The starting design was a nanobody modelled against an archaeal UPF0033 domain-containing protein.

Target: MAGVDAHPPATHRLDVLGFFCPVPVAKTKEALDDLEPGAVLEVLADDPETLHDMPMLIGRGPHKLVGVEEQRGEIRFLIEVIA

Starting design: EVQLVESGGGLVQPGGSLRLSCAASGFTLSNYAMGWFRQAPGQEREFVALIRWGSGKTDYEDSAKGRFTISRDNAKNTVYLQMNSLKPEDTGVYFCAARSLLLTITEPADYWGQGTQVTVSS

Here is the predicted structure of the unmutated complex.
Amino acid sequence: MAGVDAHPPATHRLDVLGFFCPVPVAKTKEALDDLEPGAVLEVLADDPETLHDMPMLIGRGPHKLVGVEEQRGEIRFLIEVIA
Amino acid sequence: EVQLVESGGGLVQPGGSLRLSCAASGFTLSNYAMGWFRQAPGQEREFVALIRWGSGKTDYEDSAKGRFTISRDNAKNTVYLQMNSLKPEDTGVYFCAARSLLLTITEPADYWGQGTQVTVSS
């Protein structure tokens, strides 16, 4: 069974495929505000602006960006909820 | 609450067409994707197609690409599946589903319809 390779396994998934800036970042912030500490949020996006905007947003808050992978035009962010 | 009501199933010859409808009622679907799964007797329920309500972005399973088209009517909170070039292996019960964009990883969908039978037979 394939699990999360180098990162803690995701507990939740946010699907923002097809959305453009600023929607993916806004929905990510909303989701993170609703999740309990210890959750690991996997965000699926395909707006290339998220490669810049997501790390900047997460870096300014309490949560931890623990992975970014890009494959076939999709970008997967892995965010550990801290507080 | 969200309620999903499917219609449009039936018996059709190979090569024929059907249009399934799924009317959603309850609340705003902007944070949901809606779509279709199908199940043949003795088989697991399998993904067919979905459309993300807010973005309009669609996904299809491989065998449906080029034959099926998912679409939506925002005013009627309704999703359609146009099925063309139907094959006997498309036979099964087709379930409408609604899936929150934010989802606990283990759940395929939050809400399911009761299903509508599609039979492709000569």

Structures and binding changes alike came from computer prediction, not laboratory measurement. Numbering runs sequentially along each chain, not by an antibody scheme.

The binder's CDR3 loop lay along a target strand, with Leu101, Leu103 and Ile105 making backbone hydrogen bonds to target Asp15, Arg13 and the adjoining Thr11. CDR2 covered the target loop from Leu17 to Phe19, and CDR1 reached target Lys27 on a helix. Each trial edited the parent, the best binder design so far.

## Trial 1

Lys57His with Leu102Ile gave a predicted loss. Lys57 had formed a salt bridge with target Asp46, which a shorter, mostly neutral histidine would struggle to keep. The variant could not be placed reliably, so its contacts were unknown.

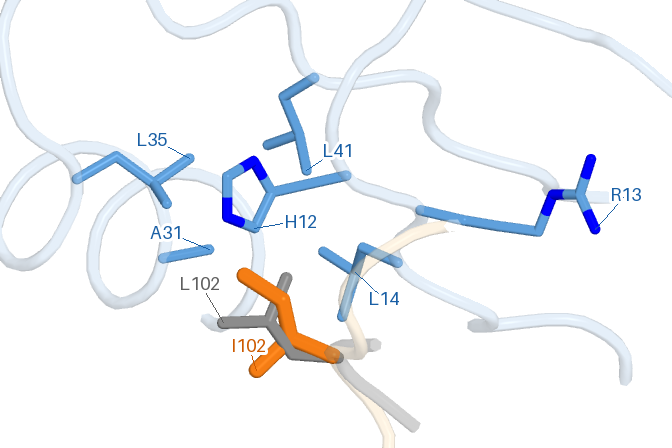
Leu102Ile near target Leu14 and Ala31, with the old side chain gray, the new one orange and target residues blue. The close-ups each come from a single predicted structure, whose polar contacts are dashed; a bond that most other predictions lack is treated as absent in the text.

## Trial 2

Asn31Ser, Arg52Leu, Leu101Tyr and Leu103Asp brought a large predicted loss, with no dependable pose. Leucine could not replace Arg52's salt bridge to target Asp15, and Asp103 may have brought a repelling charge near that same acid.

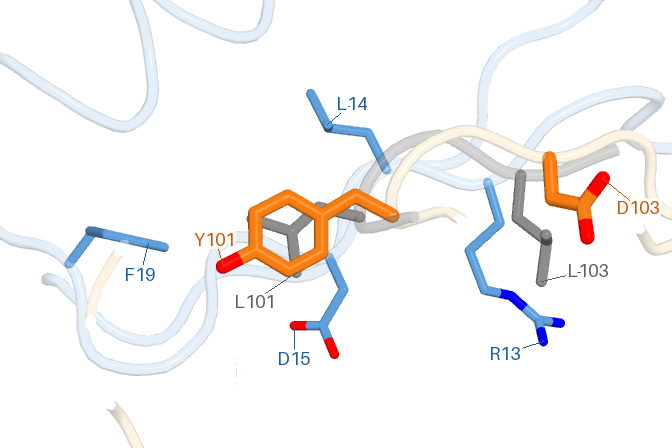
Leu101Tyr and Leu103Asp beside target Arg13, Asp15 and Phe19.

## Trial 3

With Arg52His, Gly54Tyr, Leu101Tyr and Leu103Gln, the design was predicted to bind far worse. Its placement was uncertain, but it again lacked an arginine that had paired with target Asp15, and two tyrosines may have crowded target Phe19.

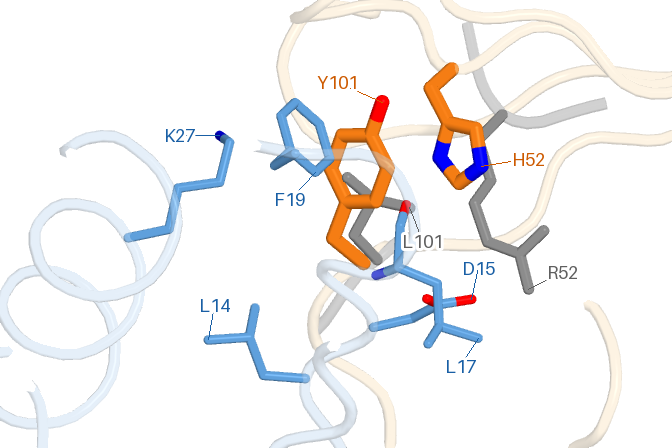
Leu101Tyr and Arg52His near target Asp15, Leu17 and Phe19.

## Trial 4

Arg52Leu, Gly54Asn, Arg99Asn and Leu102Asp made a far poorer predicted binder, without a settled pose. Both arginine partners of target Asp15 were gone. Leu102 had rested against target Leu14 and Ala31, a nonpolar patch where burying aspartate would probably be costly.

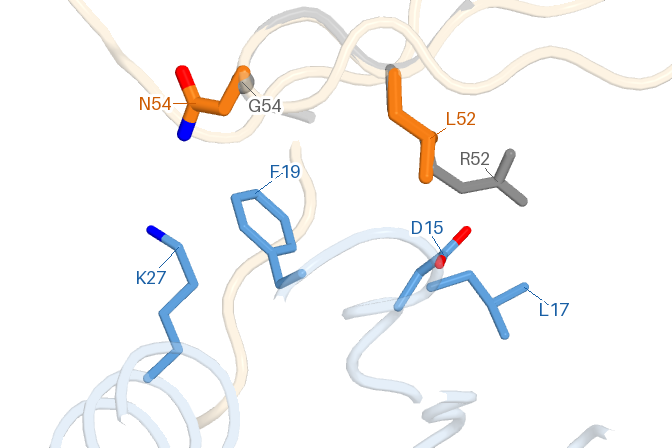
Arg52Leu and Gly54Asn, overlaid on the parent's pose, near target Asp15, Leu17 and Phe19.

## Trial 5

The modelled interface deteriorated with Arg99Ala and Leu101Phe. Alanine removed a charge facing target Asp15, while phenylalanine put a rigid ring where leucine had met target Phe19. Either could have contributed, and the new arrangement was uncertain.

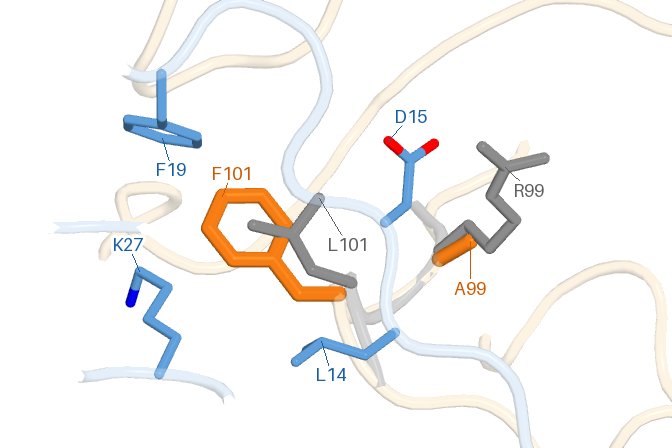
Leu101Phe and Arg99Ala near target Asp15 and Phe19.

## Trial 6

Arg52Asn, Lys57Val, Leu101Tyr and Leu102Trp were expected to make a much weaker binder. No reliable pose emerged. The edits removed CDR2's charged partners for target Asp15 and Asp46, and put aromatics in spaces perhaps better sized for leucine.

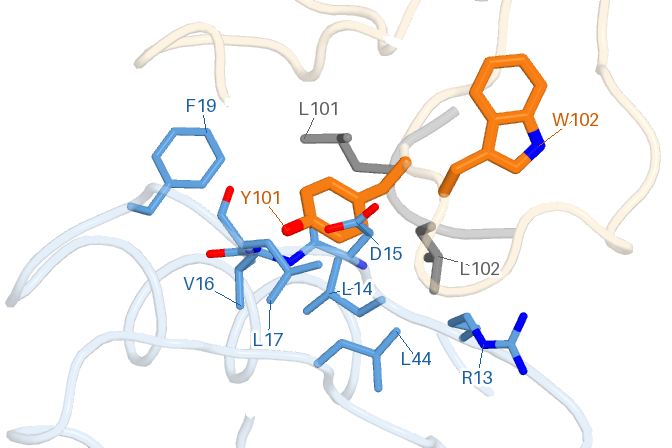
Leu101Tyr and Leu102Trp, overlaid on the parent's pose, near target Leu14, Asp15 and Phe19.

## Trial 7

A large predicted loss followed Asn31His, Gly54Tyr, Ser55Arg and Leu101Phe. Small Gly54 and Ser55 had sat by target Phe19, so their bulky replacements may have held CDR2 off that loop, though the pose was too uncertain to tell.

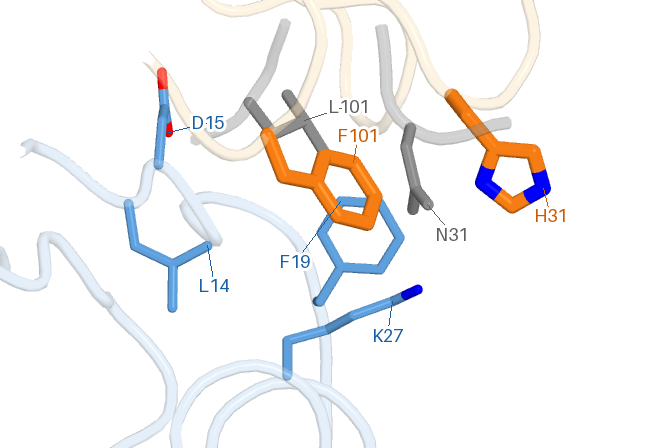
Leu101Phe and Asn31His near target Phe19 and Lys27.

## Trial 8

The variant with Asn31Met and Ser55Glu was predicted to bind far worse, and its position was unresolved. Asn31 had hydrogen-bonded to target Lys27, and Ser55 to the backbone of target Leu17. Methionine is a poor hydrogen-bond partner, and glutamate was possibly too long to fit.

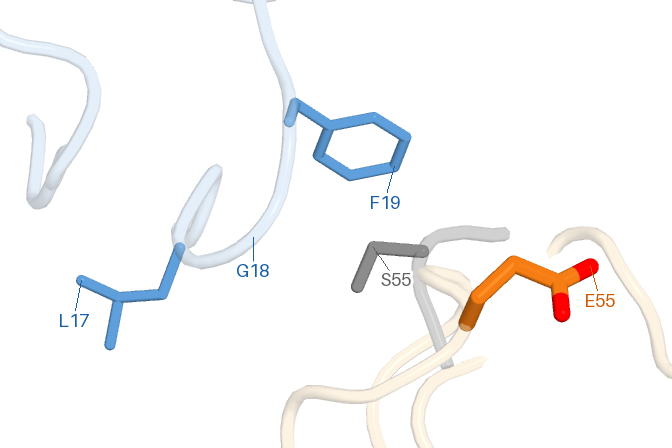
Ser55Glu, overlaid on the parent's pose, beside target Leu17, Gly18 and Phe19.

## Trial 9

With Ser55Asn, Arg99Asn, Leu102Ile and Thr104Tyr, the modelled interface deteriorated sharply. The edits altered residues facing the target's loop, Asp15 and nonpolar patch all at once, and no trustworthy pose remained to suggest which mattered.

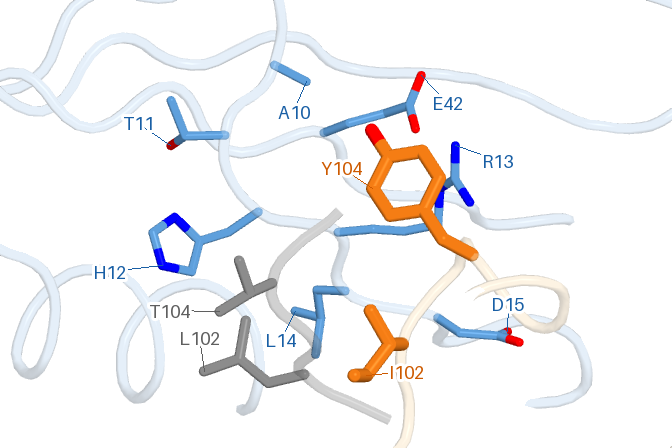
Leu102Ile and Thr104Tyr, overlaid on the parent's pose, near target Thr11, His12 and Leu14.

## Trial 10

Leu103Trp with Thr104Asn gave a predicted gain, and both were carried forward. Trp103 kept the backbone bond to target Arg13 and added packing against Arg13 and Asp15. Asn104 settled against target His12, which threonine had only grazed, and binder Ile105 now reached it too. Fuller coverage of the strand probably helped, though neither edit was tested alone.

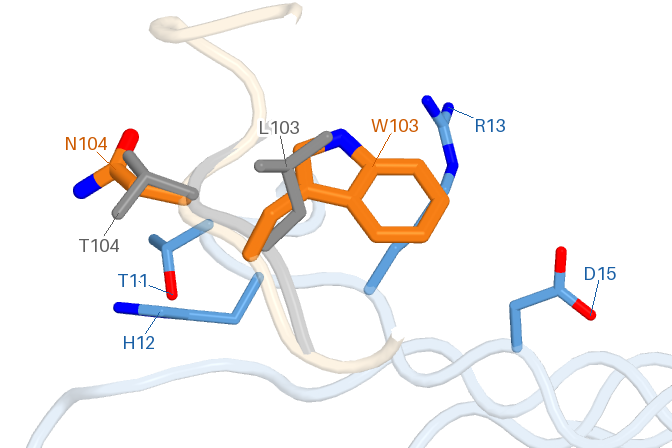
Leu103Trp and Thr104Asn beside target His12, Arg13 and Asp15.

## Trial 11

Against the new parent, Lys57Val and Ile105Gln made a far poorer predicted binder, with no clear placement. Valine could not form a salt bridge to target Asp46, and polar glutamine may have lost isoleucine's packing along target Ala10 to Arg13.

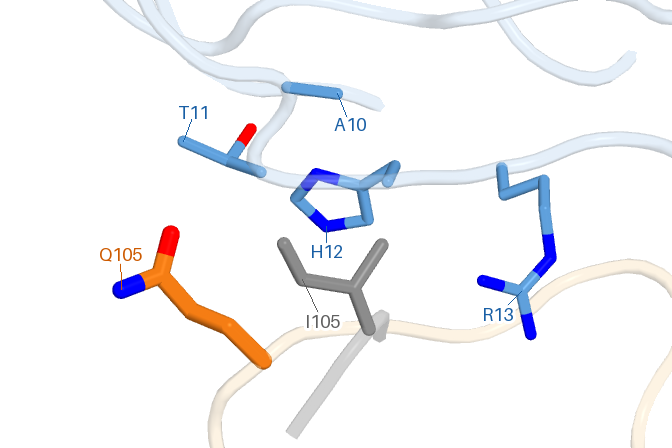
Ile105Gln beside target Ala10 to Arg13.

## Trial 12

Arg99Tyr and Asn104His produced a large predicted loss. Arg99 had paired with target Asp15, and Asn104 had lain against target His12. Lost charge or ill-fitting rings could explain it, but the new contacts could not be established.

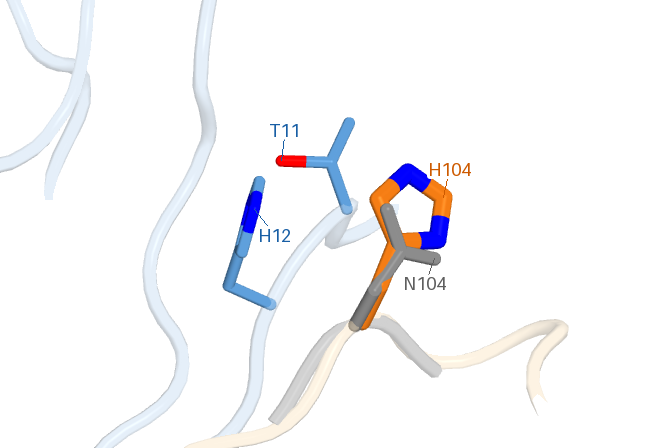
Asn104His beside target Thr11 and His12.

## Trial 13

With Asn31Thr and Ile105Leu, the design was expected to be a weaker binder. Leu105 kept isoleucine's packing and its backbone bond to target Thr11, whereas Thr31 lost the hydrogen bond to target Lys27. That was the visible difference, although leucine's different branching might also have mattered.

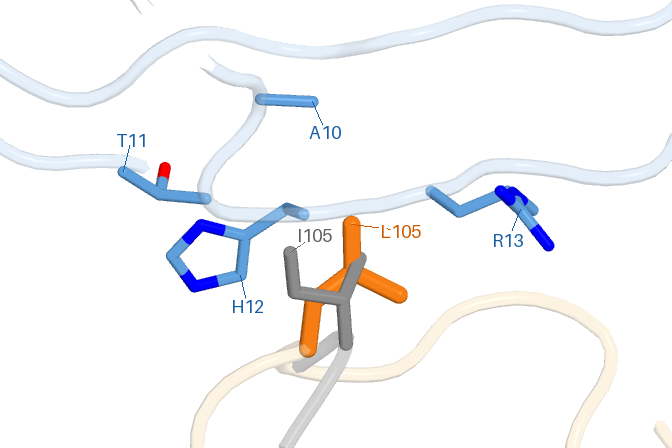
Ile105Leu beside target Ala10 to Arg13.

## Trial 14

Trp53Ala, Ile105Pro, Glu107Phe and Pro108Glu made the modelled interface deteriorate greatly, leaving the pose in doubt. Of the replaced residues, only Ile105 had steadily touched the target. Proline lacks a backbone NH and may have broken the pairing with target Thr11.

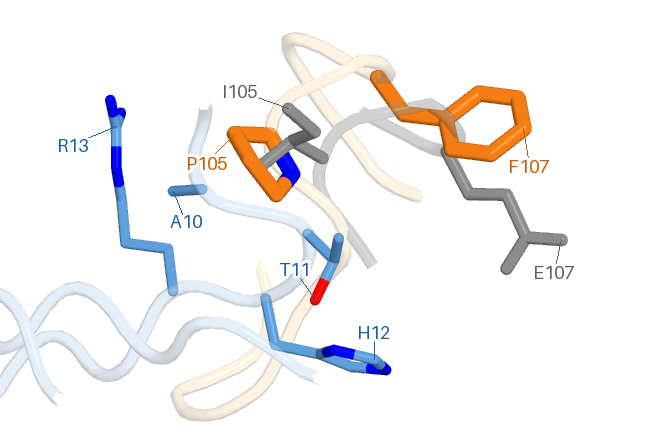
Ile105Pro and Glu107Phe with target Ala10 to Arg13.

## Trial 15

The design carrying Ser55Met and Ile105Asn was predicted to bind far worse. It had no secure pose. Methionine may have crowded the target loop around Gly18, while asparagine offered less nonpolar surface to target Ala10 through Arg13.

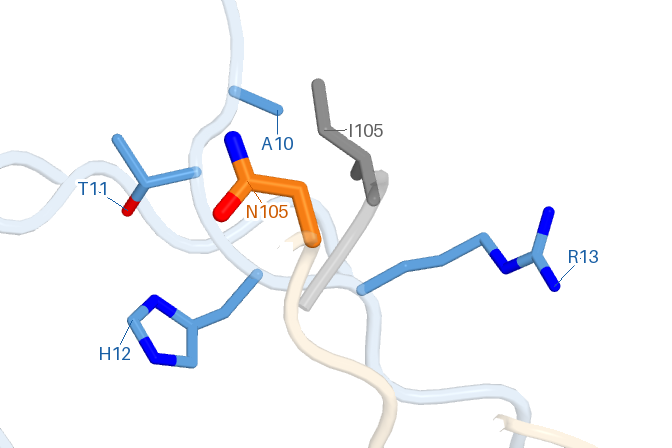
Ile105Asn beside target Ala10 to Arg13.

## Trial 16

Leu101Phe and Leu102Phe led to a large predicted loss and an undetermined pose. The leucines had fitted against target Asp15 and Phe19, and Leu14 and Ala31, respectively. Since phenylalanine is also hydrophobic, size or shape was the likely difficulty.

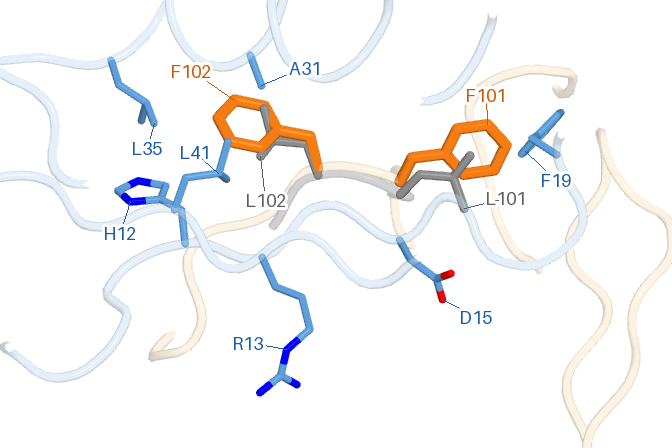
Leu101Phe and Leu102Phe near target Asp15, Phe19 and Ala31.

## Trial 17

Trp53Leu and Thr106Asn made a better predicted binder, which became the parent. Neither position touched the target consistently before or after, so the contacts did not explain the result.

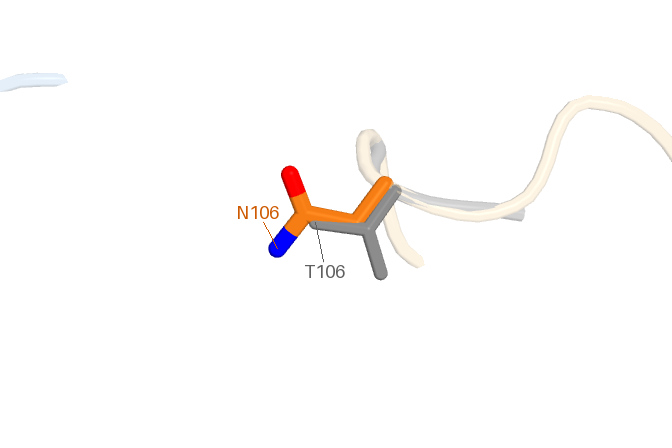
Thr106Asn, with no target residue close enough to be drawn.

## Trial 18

The modelled interface improved with Ser55Gly, Trp103Leu, Asn104Pro and Pro108Glu, and all were kept. Gly55 traded serine's packing and bond to target Leu17 for a backbone bond to target Gly18, perhaps through glycine's flexibility. Pro104 pressed against target His12, which Asn104 had only brushed in this parent, and binder Leu53 now met target Phe19.

Leu103 kept the backbone bond but gave up tryptophan's packing, and Glu108 made no lasting contact. Binder Asn31 lost its bond to target Lys27, and Lys57 its contact with target Gly18. No single edit could be credited.

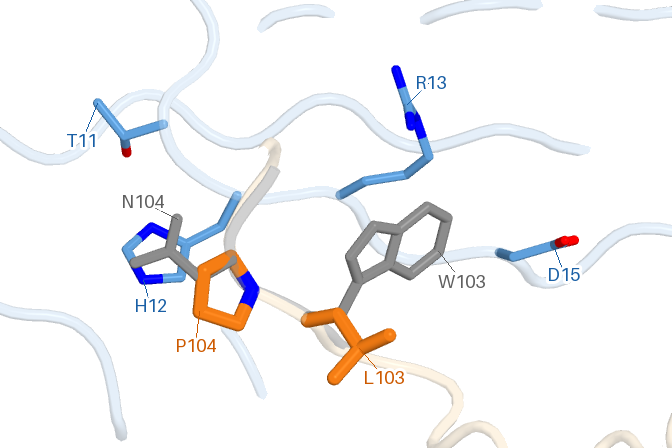
Trp103Leu and Asn104Pro beside target His12, Arg13 and Asp15.

## The design and its target

Trial 18 gave the best design overall, predicted to bind far better than the start, with a confidently modelled interface. It carried Trp53Leu, Ser55Gly, Thr104Pro, Thr106Asn and Pro108Glu, with position 103 back at leucine.

Final design: EVQLVESGGGLVQPGGSLRLSCAASGFTLSNYAMGWFRQAPGQEREFVALIRLGGGKTDYEDSAKGRFTISRDNAKNTVYLQMNSLKPEDTGVYFCAARSLLLPINEEADYWGQGTQVTVSS

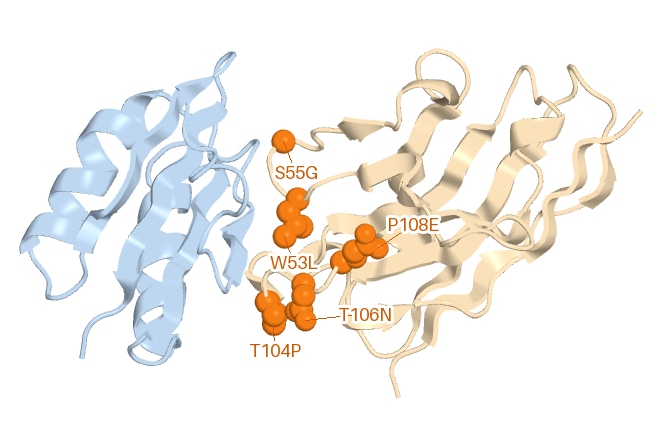
The final complex, with the target pale blue, the binder pale orange and side chains that differ from the start as orange spheres.

Because edits always came in groups, preferences at single positions remained inferences. The predictions favored a CDR3 paired with the target's backbone through positions 101, 103 and 105. Leucine suited 101 and 102, facing target Phe19, Leu14 and Ala31, and isoleucine suited 105. Position 103 accepted leucine or tryptophan, while proline or asparagine at 104 could meet target His12.

In CDR2, they favored positive Arg52 and Lys57 opposite target Asp15 and Asp46, leucine at 53, and small residues at 54 and 55. Every improved design also retained Asn31 and Arg99, although neither appeared among the final contacts. The changes to avoid, by these predictions, were removing those positive charges, placing aromatics at 101 or 102, enlarging 54 or 55, and putting a polar residue or proline at 105.